# Mutating a nanobody against an NFACT RNA-binding domain-containing protein

The target is an NFACT RNA-binding domain-containing protein from a viral metagenome: MYTEVFNGNYHIRLGKKQQENDNIIRTSPQTALWFHLKDFPSAHAVVTNIVKPGVYDKEVIIRAASLVKDNAKQGVNNLQKLSVNYLPIKNVKRTEIPGQVILTKTPKTIHI

The starting nanobody, numbered sequentially like the target: QVQLVETGGGLVQAGGSLRLSCATSGFTFSKYIMGWYRQAPGKERELVASITTRGFTVYADSVKGRFTISRDNAKNTISLEMNSLKPDDTAVYYCNIQRPFGGGLDNWGQGTQVTVSS

Structure prediction before any mutation:
Amino acid sequence: MYTEVFNGNYHIRLGKKQQENDNIIRTSPQTALWFHLKDFPSAHAVVTNIVKPGVYDKEVIIRAASLVKDNAKQGVNNLQKLSVNYLPIKNVKRTEIPGQVILTKTPKTIHI
Amino acid sequence: QVQLVETGGGLVQAGGSLRLSCATSGFTFSKYIMGWYRQAPGKERELVASITTRGFTVYADSVKGRFTISRDNAKNTISLEMNSLKPDDTAVYYCNIQRPFGGGLDNWGQGTQVTVSS
Repeated sequence: MYTEVFNGNYHIRLGKKQQENDNIIRTSPQTALWFHLKDFPSAHAVVTNIVKPGVYDKEVIIRAASLVKDNAKQGVNNLQKLSVNYLPIKNVKRTEIPGQVILTKTPKTIHI
Repeated sequence: QVQLVETGGGLVQAGGSLRLSCATSGFTFSKYIMGWYRQAPGKERELVASITTRGFTVYADSVKGRFTISRDNAKNTISLEMNSLKPDDTAVYYCNIQRPFGGGLDNWGQGTQVTVSS
């Protein structure tokens, strides 16, 4: 599992395995921001604001999306730009398959 | 070409029931998670129910216990049985594929209007 403190107030977690991806979703607060590639299998990333929960600036959104893109399988991460979906954990539901999710709202997308 | 056609909407009194159907074509239906969504005027589209390829179901809290999603892989259809309808259930209802790792397809059908009168 990759972890990072960004700008002193954000914790970013990125799963390296299906079980880690599932655990990140299960253990994250409802206000945390979830990230995943739109069109390809990828690691899941979650950003938590430990100072002001639920508040995320553009810089941390770009950082988390970049981590997901850079961690993509070879061939996928060589694409010039990728779309990355993101939305609050409260709108991300786990299924019976570890790492598989259902989104309850239309996610926001950043193209990087 | 993927097609999603919603039917079964209409006007119903509060407490009534409706059954929505979604006919699909242009993809291997049994391989995909399917969902029902709704959008009321001035509100964001929200998930109502989803059903995985193995039959696991997820419901919005507001409809749990009242709505039932099902799928028929032989007919390439999903259905939504709606019971104990409330005025707050008034919306256009849509079906869509859910990707295992993200949202549905970018294109949506026209939907089917459900109107619940008090």

Every structure and binding outcome here comes from prediction, and none has been measured.

## V58->A

Binder V58, in CDR2, rests against target K93 and I102. Shortened to alanine, it gives a mutant that is predicted to bind far worse, so the starting sequence remains the baseline. The nanobody no longer has a reliable placement on the target. Alanine lacks valine's branching methyl groups, which probably supply useful nonpolar contact here.

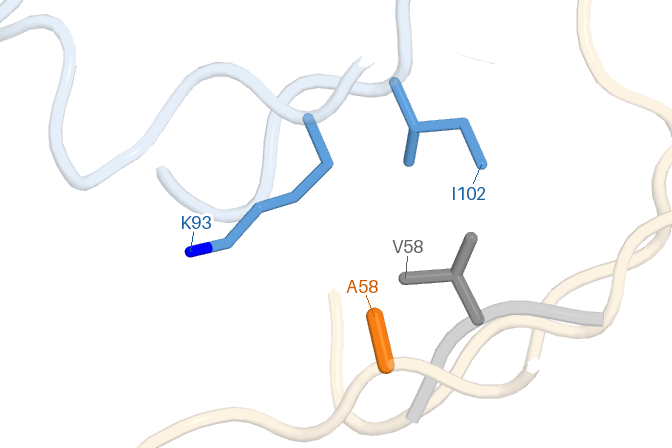
V58->A beside target K93 and I102, with the old side chain in gray, the new one in orange and target residues in blue. Each close-up shows one of several predicted models, with close polar atoms joined by dashes; some don't hold up in repeat predictions, and the text doesn't count them.

## I33->W + V58->L

Binder I33, in CDR1, lies against target Q100 and I102, and binder V58 also meets target I102. Enlarging both makes a much poorer predicted binder, with no dependable docking. Both replacements are hydrophobic, so crowding is a likelier problem than polarity, though either mutation could be responsible.

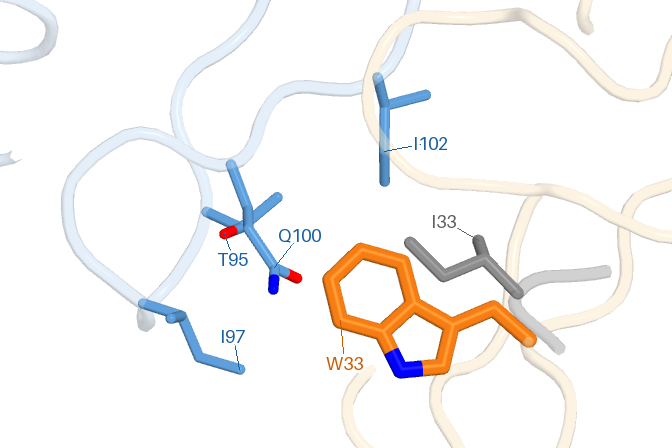
I33->W among target T95, I97, Q100 and I102.

## I33->L + T52->Y

Binder I33, over target Q100 and I102, becomes its isomer leucine. Tyrosine replaces CDR2 residue T52, which touches target T95 and hydrogen-bonds to target E96. The pair is predicted to impair binding severely, and the bound arrangement becomes uncertain. The ring may be too large for threonine's place, or leucine's shifted branch may fit badly.

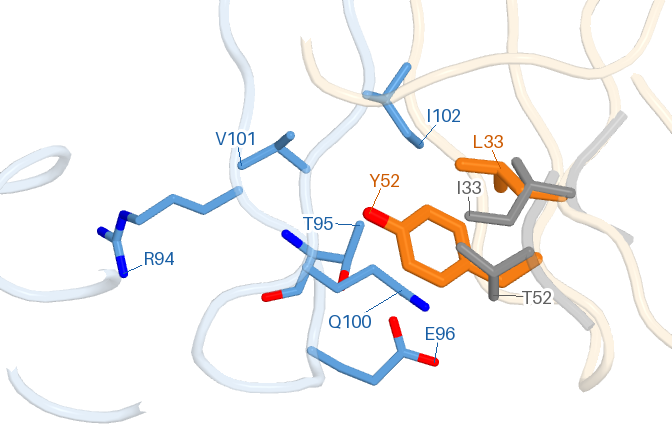
I33->L + T52->Y laid onto the baseline's pose, with target R94, T95, E96, Q100, V101 and I102.

## I33->P

Here proline alone replaces binder I33, the partner of target Q100 and I102. The mutant is predicted to bind worse, and there is no trustworthy complex to inspect. Proline has less reach than isoleucine, restricts the backbone and lacks an amide hydrogen, so it could disturb both the contact and the local fold.

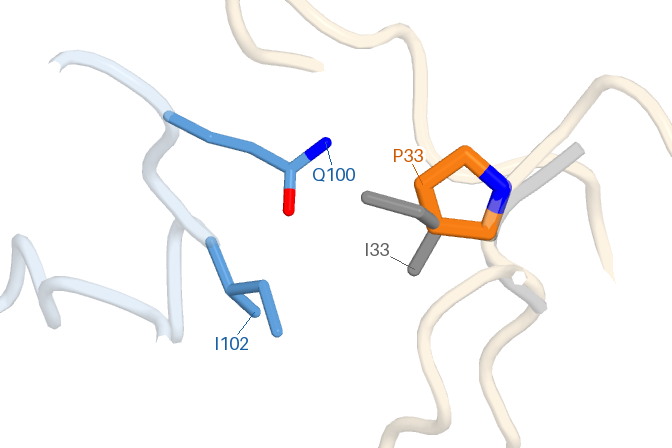
I33->P next to target Q100 and I102.

## I33->W + F101->L

Tryptophan again replaces binder I33 at target Q100 and I102, while leucine replaces F101, a CDR3 ring lying against target H36 and P41. The result is a poorer predicted binder whose position on the target is unresolved. Added bulk in CDR1 and the loss of a flat aromatic surface in CDR3 are both plausible causes.

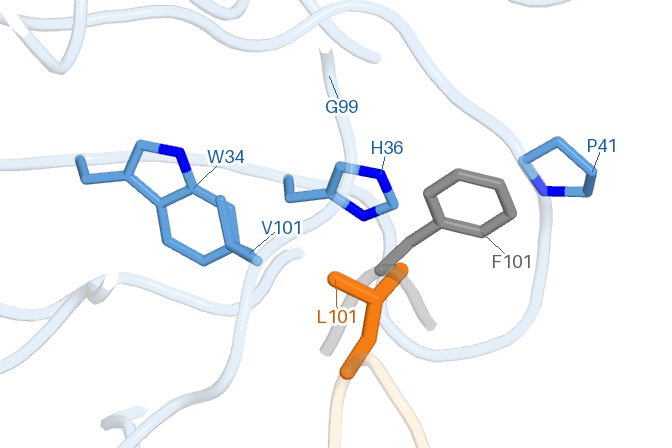
F101->L with target W34, H36, P41, G99 and V101.

## I33->Y + F56->P

This mutant puts tyrosine at binder I33, beside target Q100 and I102, and proline at F56, the CDR2 residue covering target T95 and E96. It is predicted to bind far worse and finds no convincing orientation. Tyrosine may overfill its site, while proline removes a broad contact surface and could distort CDR2.

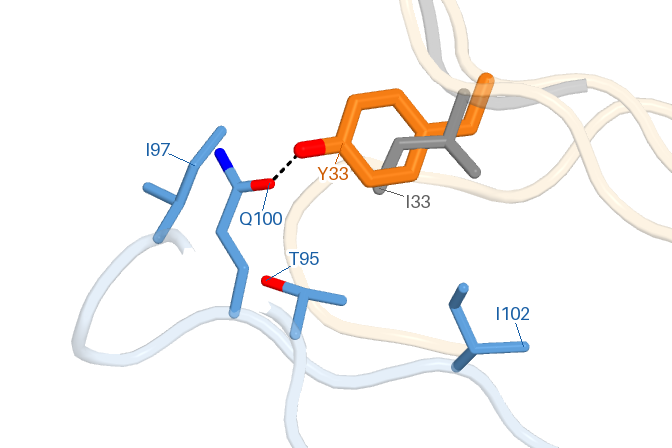
I33->Y near target T95, I97, Q100 and I102.

## R99->F

Binder R99, in CDR3, forms a salt bridge with target D39 and a hydrogen bond to the backbone of target K38. With phenylalanine there, predicted binding is about the same, and the baseline is kept. F99 makes no consistent contact with the target, so arginine's interactions appear dispensable. Polar pairs often yield little net gain, because both partners must give up water to form them.

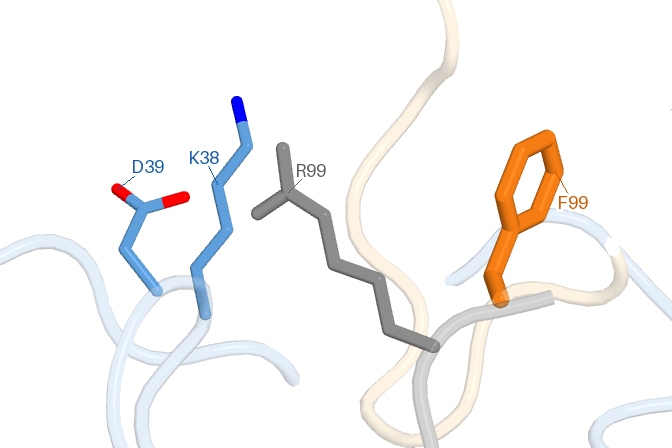
R99->F beside target K38 and D39.

## T52->V + R54->Y

Both mutations fall in CDR2. Binder T52 touches target T95 and hydrogen-bonds to target E96, which binder R54 only grazes. Together they are predicted to improve binding, and this mutant becomes the baseline.

Binder V52 lightly brushes target T95, Q100 and I102, and binder Y54 settles against target I97. The whole nanobody also shifts. Its Y37 and Q98 gain hydrogen bonds to the backbone of target L103 and V101, respectively, its F101 trades target H36 for Q18, and its V58 leaves target K93. The benefit may come from this reseating, but this mutant alone cannot say which mutation drives it.

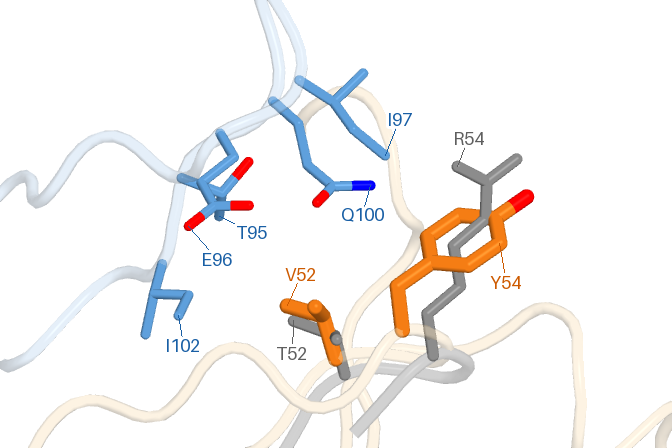
T52->V + R54->Y with target T95, E96, I97, Q100 and I102.

## I33->Y

On the new baseline, binder I33 still meets target Q100 and I102, and tyrosine is now tested there by itself. The mutant is a far poorer predicted binder, without a well-defined docking position. This time the loss belongs to tyrosine alone, which suggests that a large ring does not fit where isoleucine does.

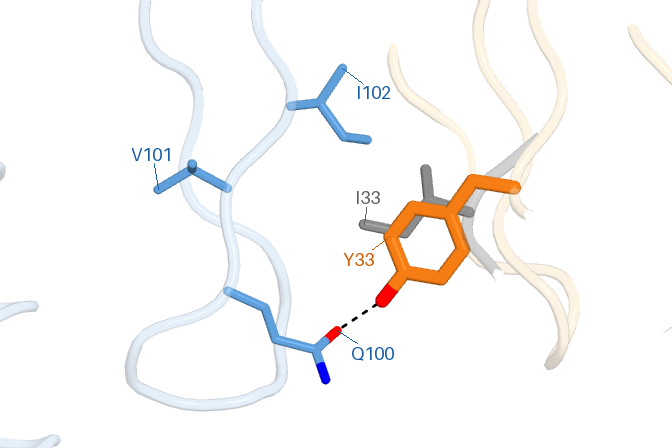
I33->Y against target Q100, V101 and I102.

## P100->E

Binder P100, in CDR3, hydrogen-bonds through its backbone to target Q100. Glutamate leaves predicted binding essentially unchanged and is not carried forward. Binder E100 makes only glancing contact with target Q100, so neither proline's rigidity nor that hydrogen bond seems essential.

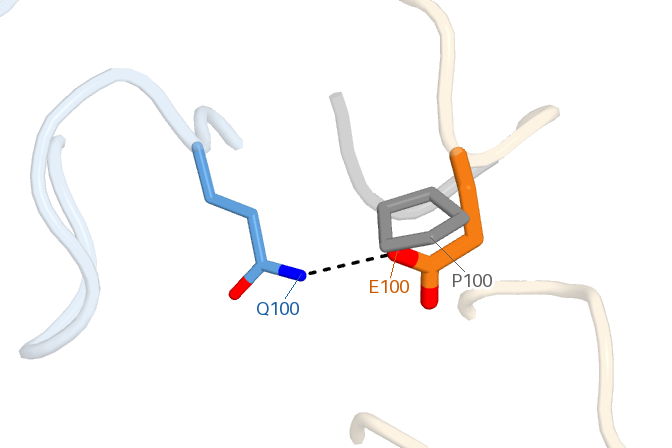
P100->E beside target Q100.

## I33->S + P100->N

Small polar residues replace binder I33, which contacts target Q100 and I102, and binder P100, whose backbone bonds to target Q100. The combination is predicted to bind worse.

Binder S33 loses target I102 and scarcely reaches target Q100. Binder N100 hydrogen-bonds to target Q100 and pairs backbones with target V101, and binder F101 gains target H36, F40 and P41. However, binder Y37 and Q98 lose their bonds to the target backbone at V101 and L103. The new contacts apparently fail to make up for the lost packing and strand bonds, though the two mutations cannot be separated.

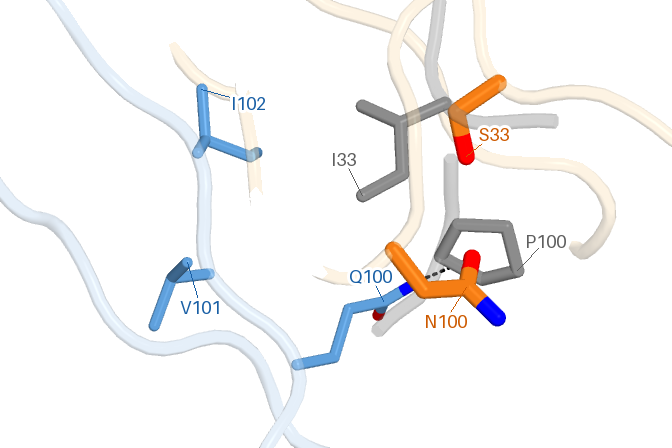
I33->S + P100->N with target Q100, V101 and I102.

## V58->F

In the baseline, binder V58 sits against target I102. Phenylalanine here is predicted to impair binding. The ring contacts target K93 instead, while binder E46 loses a salt bridge with target K105 and binder G104 loses a backbone bond with target K38. Since alanine also fared badly, the position seems to need about valine's size to engage target I102.

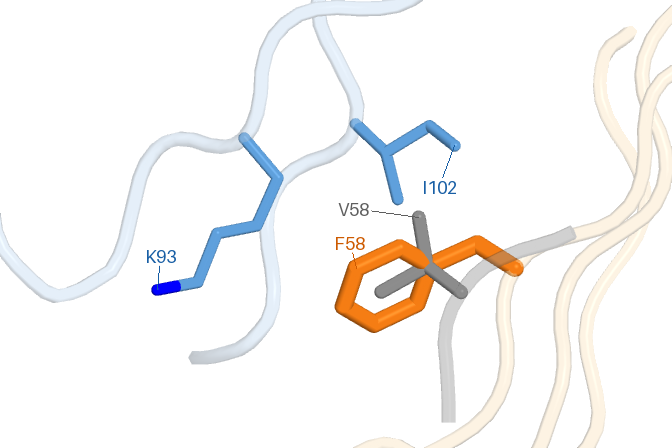
V58->F near target K93 and I102.

## V52->L + L105->E

Leucine lengthens binder V52, which skims target T95, Q100 and I102. Glutamate replaces CDR3 residue L105, which lies against target L103. This is a much poorer predicted binder, and its contacts cannot be read reliably. Placing a charge against a target leucine is probably costly, although crowding at binder position 52 could also contribute.

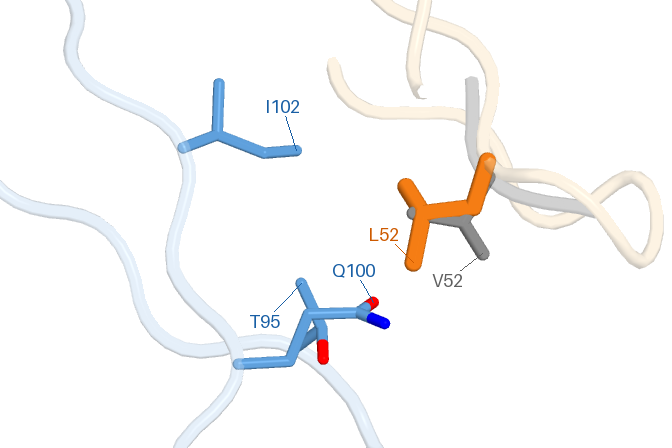
V52->L among target T95, Q100 and I102.

## S50->V + G104->L

Binder S50, in CDR2, touches target I102, and binder G104, in CDR3, shares a backbone hydrogen bond with target K38. Enlarging both is predicted to impair binding greatly, and no credible complex emerges. Valine may crowd target I102, or leucine may prevent the close backbone approach that glycine allows.

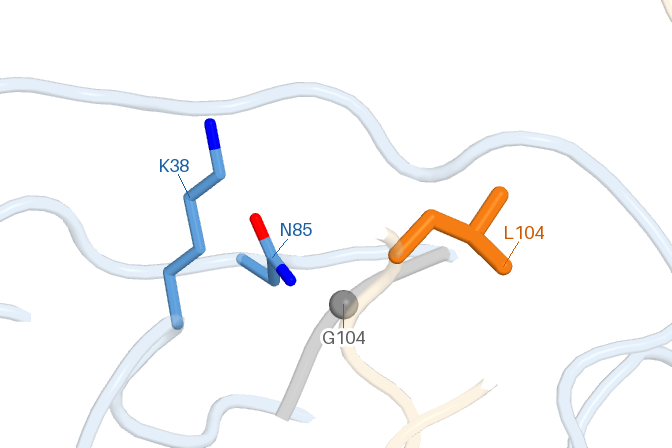
G104->L beside target K38 and N85.

## Y54->R

Binder Y54, which leans on target I97, reverts to the original arginine. The mutant is predicted to bind better and becomes the baseline. R54 only grazes target E96, and hydrogen bonds from binder Q98 to target L103 and from binder G104 to target K38 disappear, so the contacts do not explain the gain.

The comparison is still informative. This design differs from the start only by T52->V, so that mutation helps the starting sequence without the tyrosine that accompanied it.

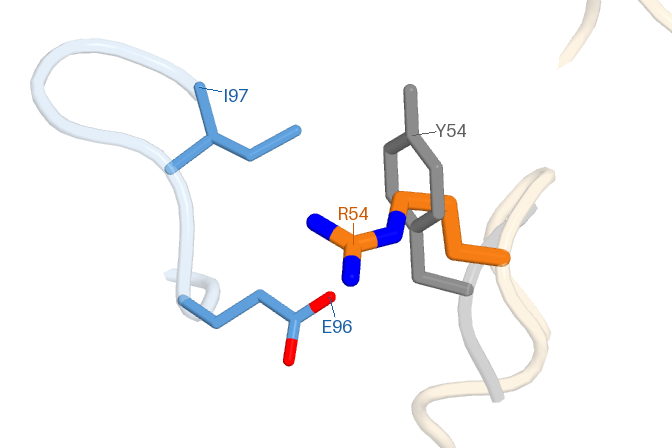
Y54->R with target E96 and I97.

## I33->N

Asparagine puts a polar side chain of roughly similar size in place of binder I33, against target Q100 and I102. The mutant is predicted to bind far worse, with no settled placement. An amide is probably a poor partner for nonpolar target I102. Alongside the proline and tyrosine results, this suggests that the site needs both hydrophobicity and the shape of isoleucine.

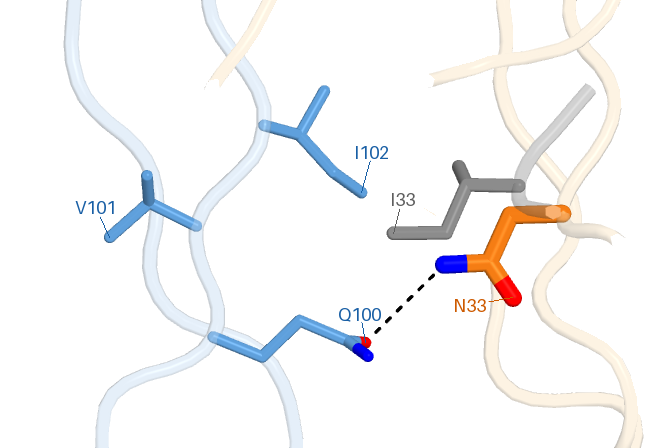
I33->N next to target Q100, V101 and I102.

## G102->Y

Binder G102, in CDR3, has only a faint contact with target H36. Tyrosine makes a better predicted binder, which is adopted as the baseline. The ring lies across target D39, F40 and P41, while binder G103 and G104 gain backbone-to-backbone hydrogen bonds with target L37 and K38, respectively. Tyrosine probably helps by covering this target loop and holding the adjacent glycines where their backbones can pair.

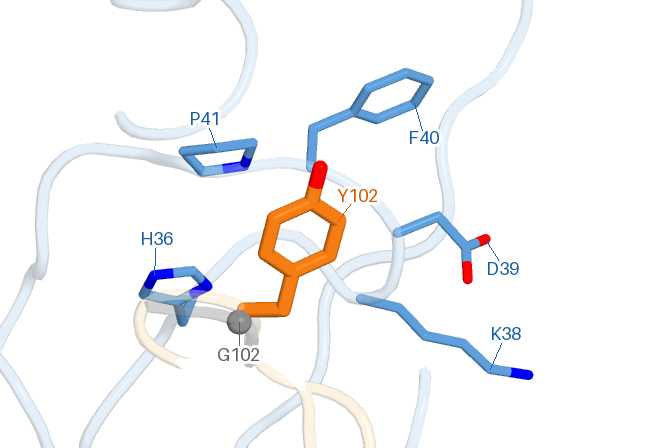
G102->Y with target H36, K38, D39, F40 and P41.

## S50->T

Threonine adds a methyl group to binder S50, which touches target I102. The mutant is predicted to bind worse. T50 still meets target I102, so the contacts offer no clear explanation. One possibility is that the space is too tight for a branched side chain.

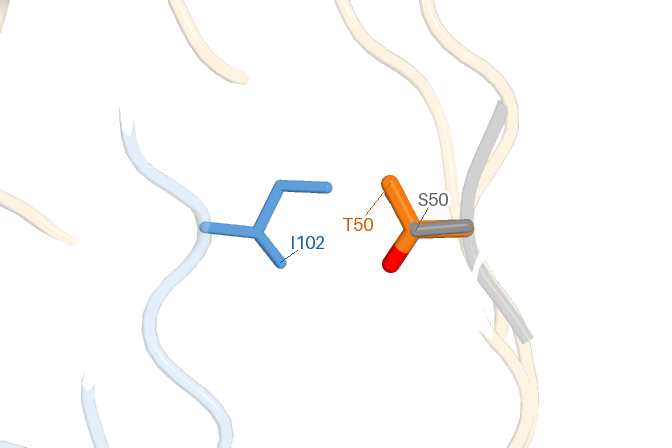
S50->T against target I102.

## M34->L + V52->T

Leucine replaces binder M34, a CDR1 residue with no persistent target contact. Binder V52, now resting on target T95, returns to threonine. The pair is predicted to improve binding and is carried forward.

Binder L34 likewise has no regular contact with the target. Binder T52 keeps target T95 and recovers its hydrogen bond to target E96, and binder R54 now lies against target I97. The restored bond may help, or leucine may adjust the nanobody's internal packing. Valine was preferred in the starting sequence, so any advantage of threonine would depend on its context, and neither mutation can take the credit alone.

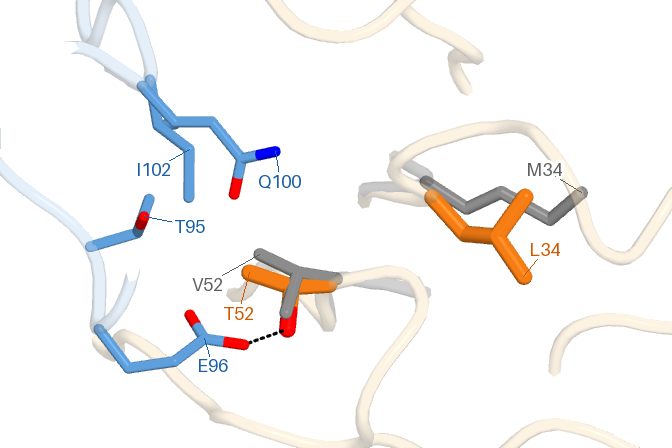
M34->L + V52->T with target T95, E96, Q100 and I102.

## The resulting design

The last baseline is the best design overall: QVQLVETGGGLVQAGGSLRLSCATSGFTFSKYILGWYRQAPGKERELVASITTRGFTVYADSVKGRFTISRDNAKNTISLEMNSLKPDDTAVYYCNIQRPFYGGLDNWGQGTQVTVSS

It is predicted to bind far better than the start, with a confidently modelled interface. Because binder positions 52 and 54 have both reverted, its only net mutations are M34->L + G102->Y.

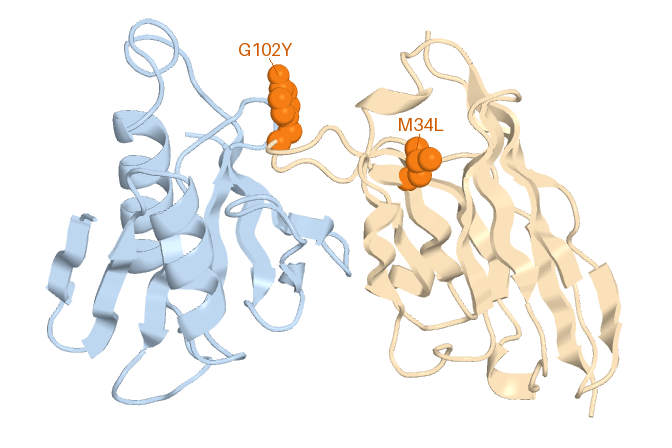
The final complex, with the target in pale blue, the binder in pale orange and the side chains from M34->L + G102->Y as orange spheres.

## What this target wants from a binder

The predictions favor a close fit around target I102, made by binder I33, L47, S50 and V58. They prefer isoleucine at 33, a small serine at 50 and valine at 58, and every mutant that alters one of these three fares worse. Nearby, the binder framework holds the target backbone, with Y37 bonding to target L103 and L47 to target T104, though neither binder residue is tested by mutation.

In CDR3, the predictions favor tyrosine at 102, covering target D39, F40 and P41, followed by glycines that pair with the backbone of target L37 and K38. The best design also keeps aromatic F101 against target Q18 and I97, nonpolar L105 against target L103 and P107, and, in CDR2, F56 over target T95 and E96. The evidence for these three comes only from contacts and double mutants. Binder position 52 suits a compact, branched threonine or valine, while 99 and 100 each tolerate a very different residue.

The changes that the predictions argue against most clearly are those around target I102: aromatic bulk at binder 33 or 58, asparagine or proline at 33, alanine at 58, and even an extra methyl group at 50.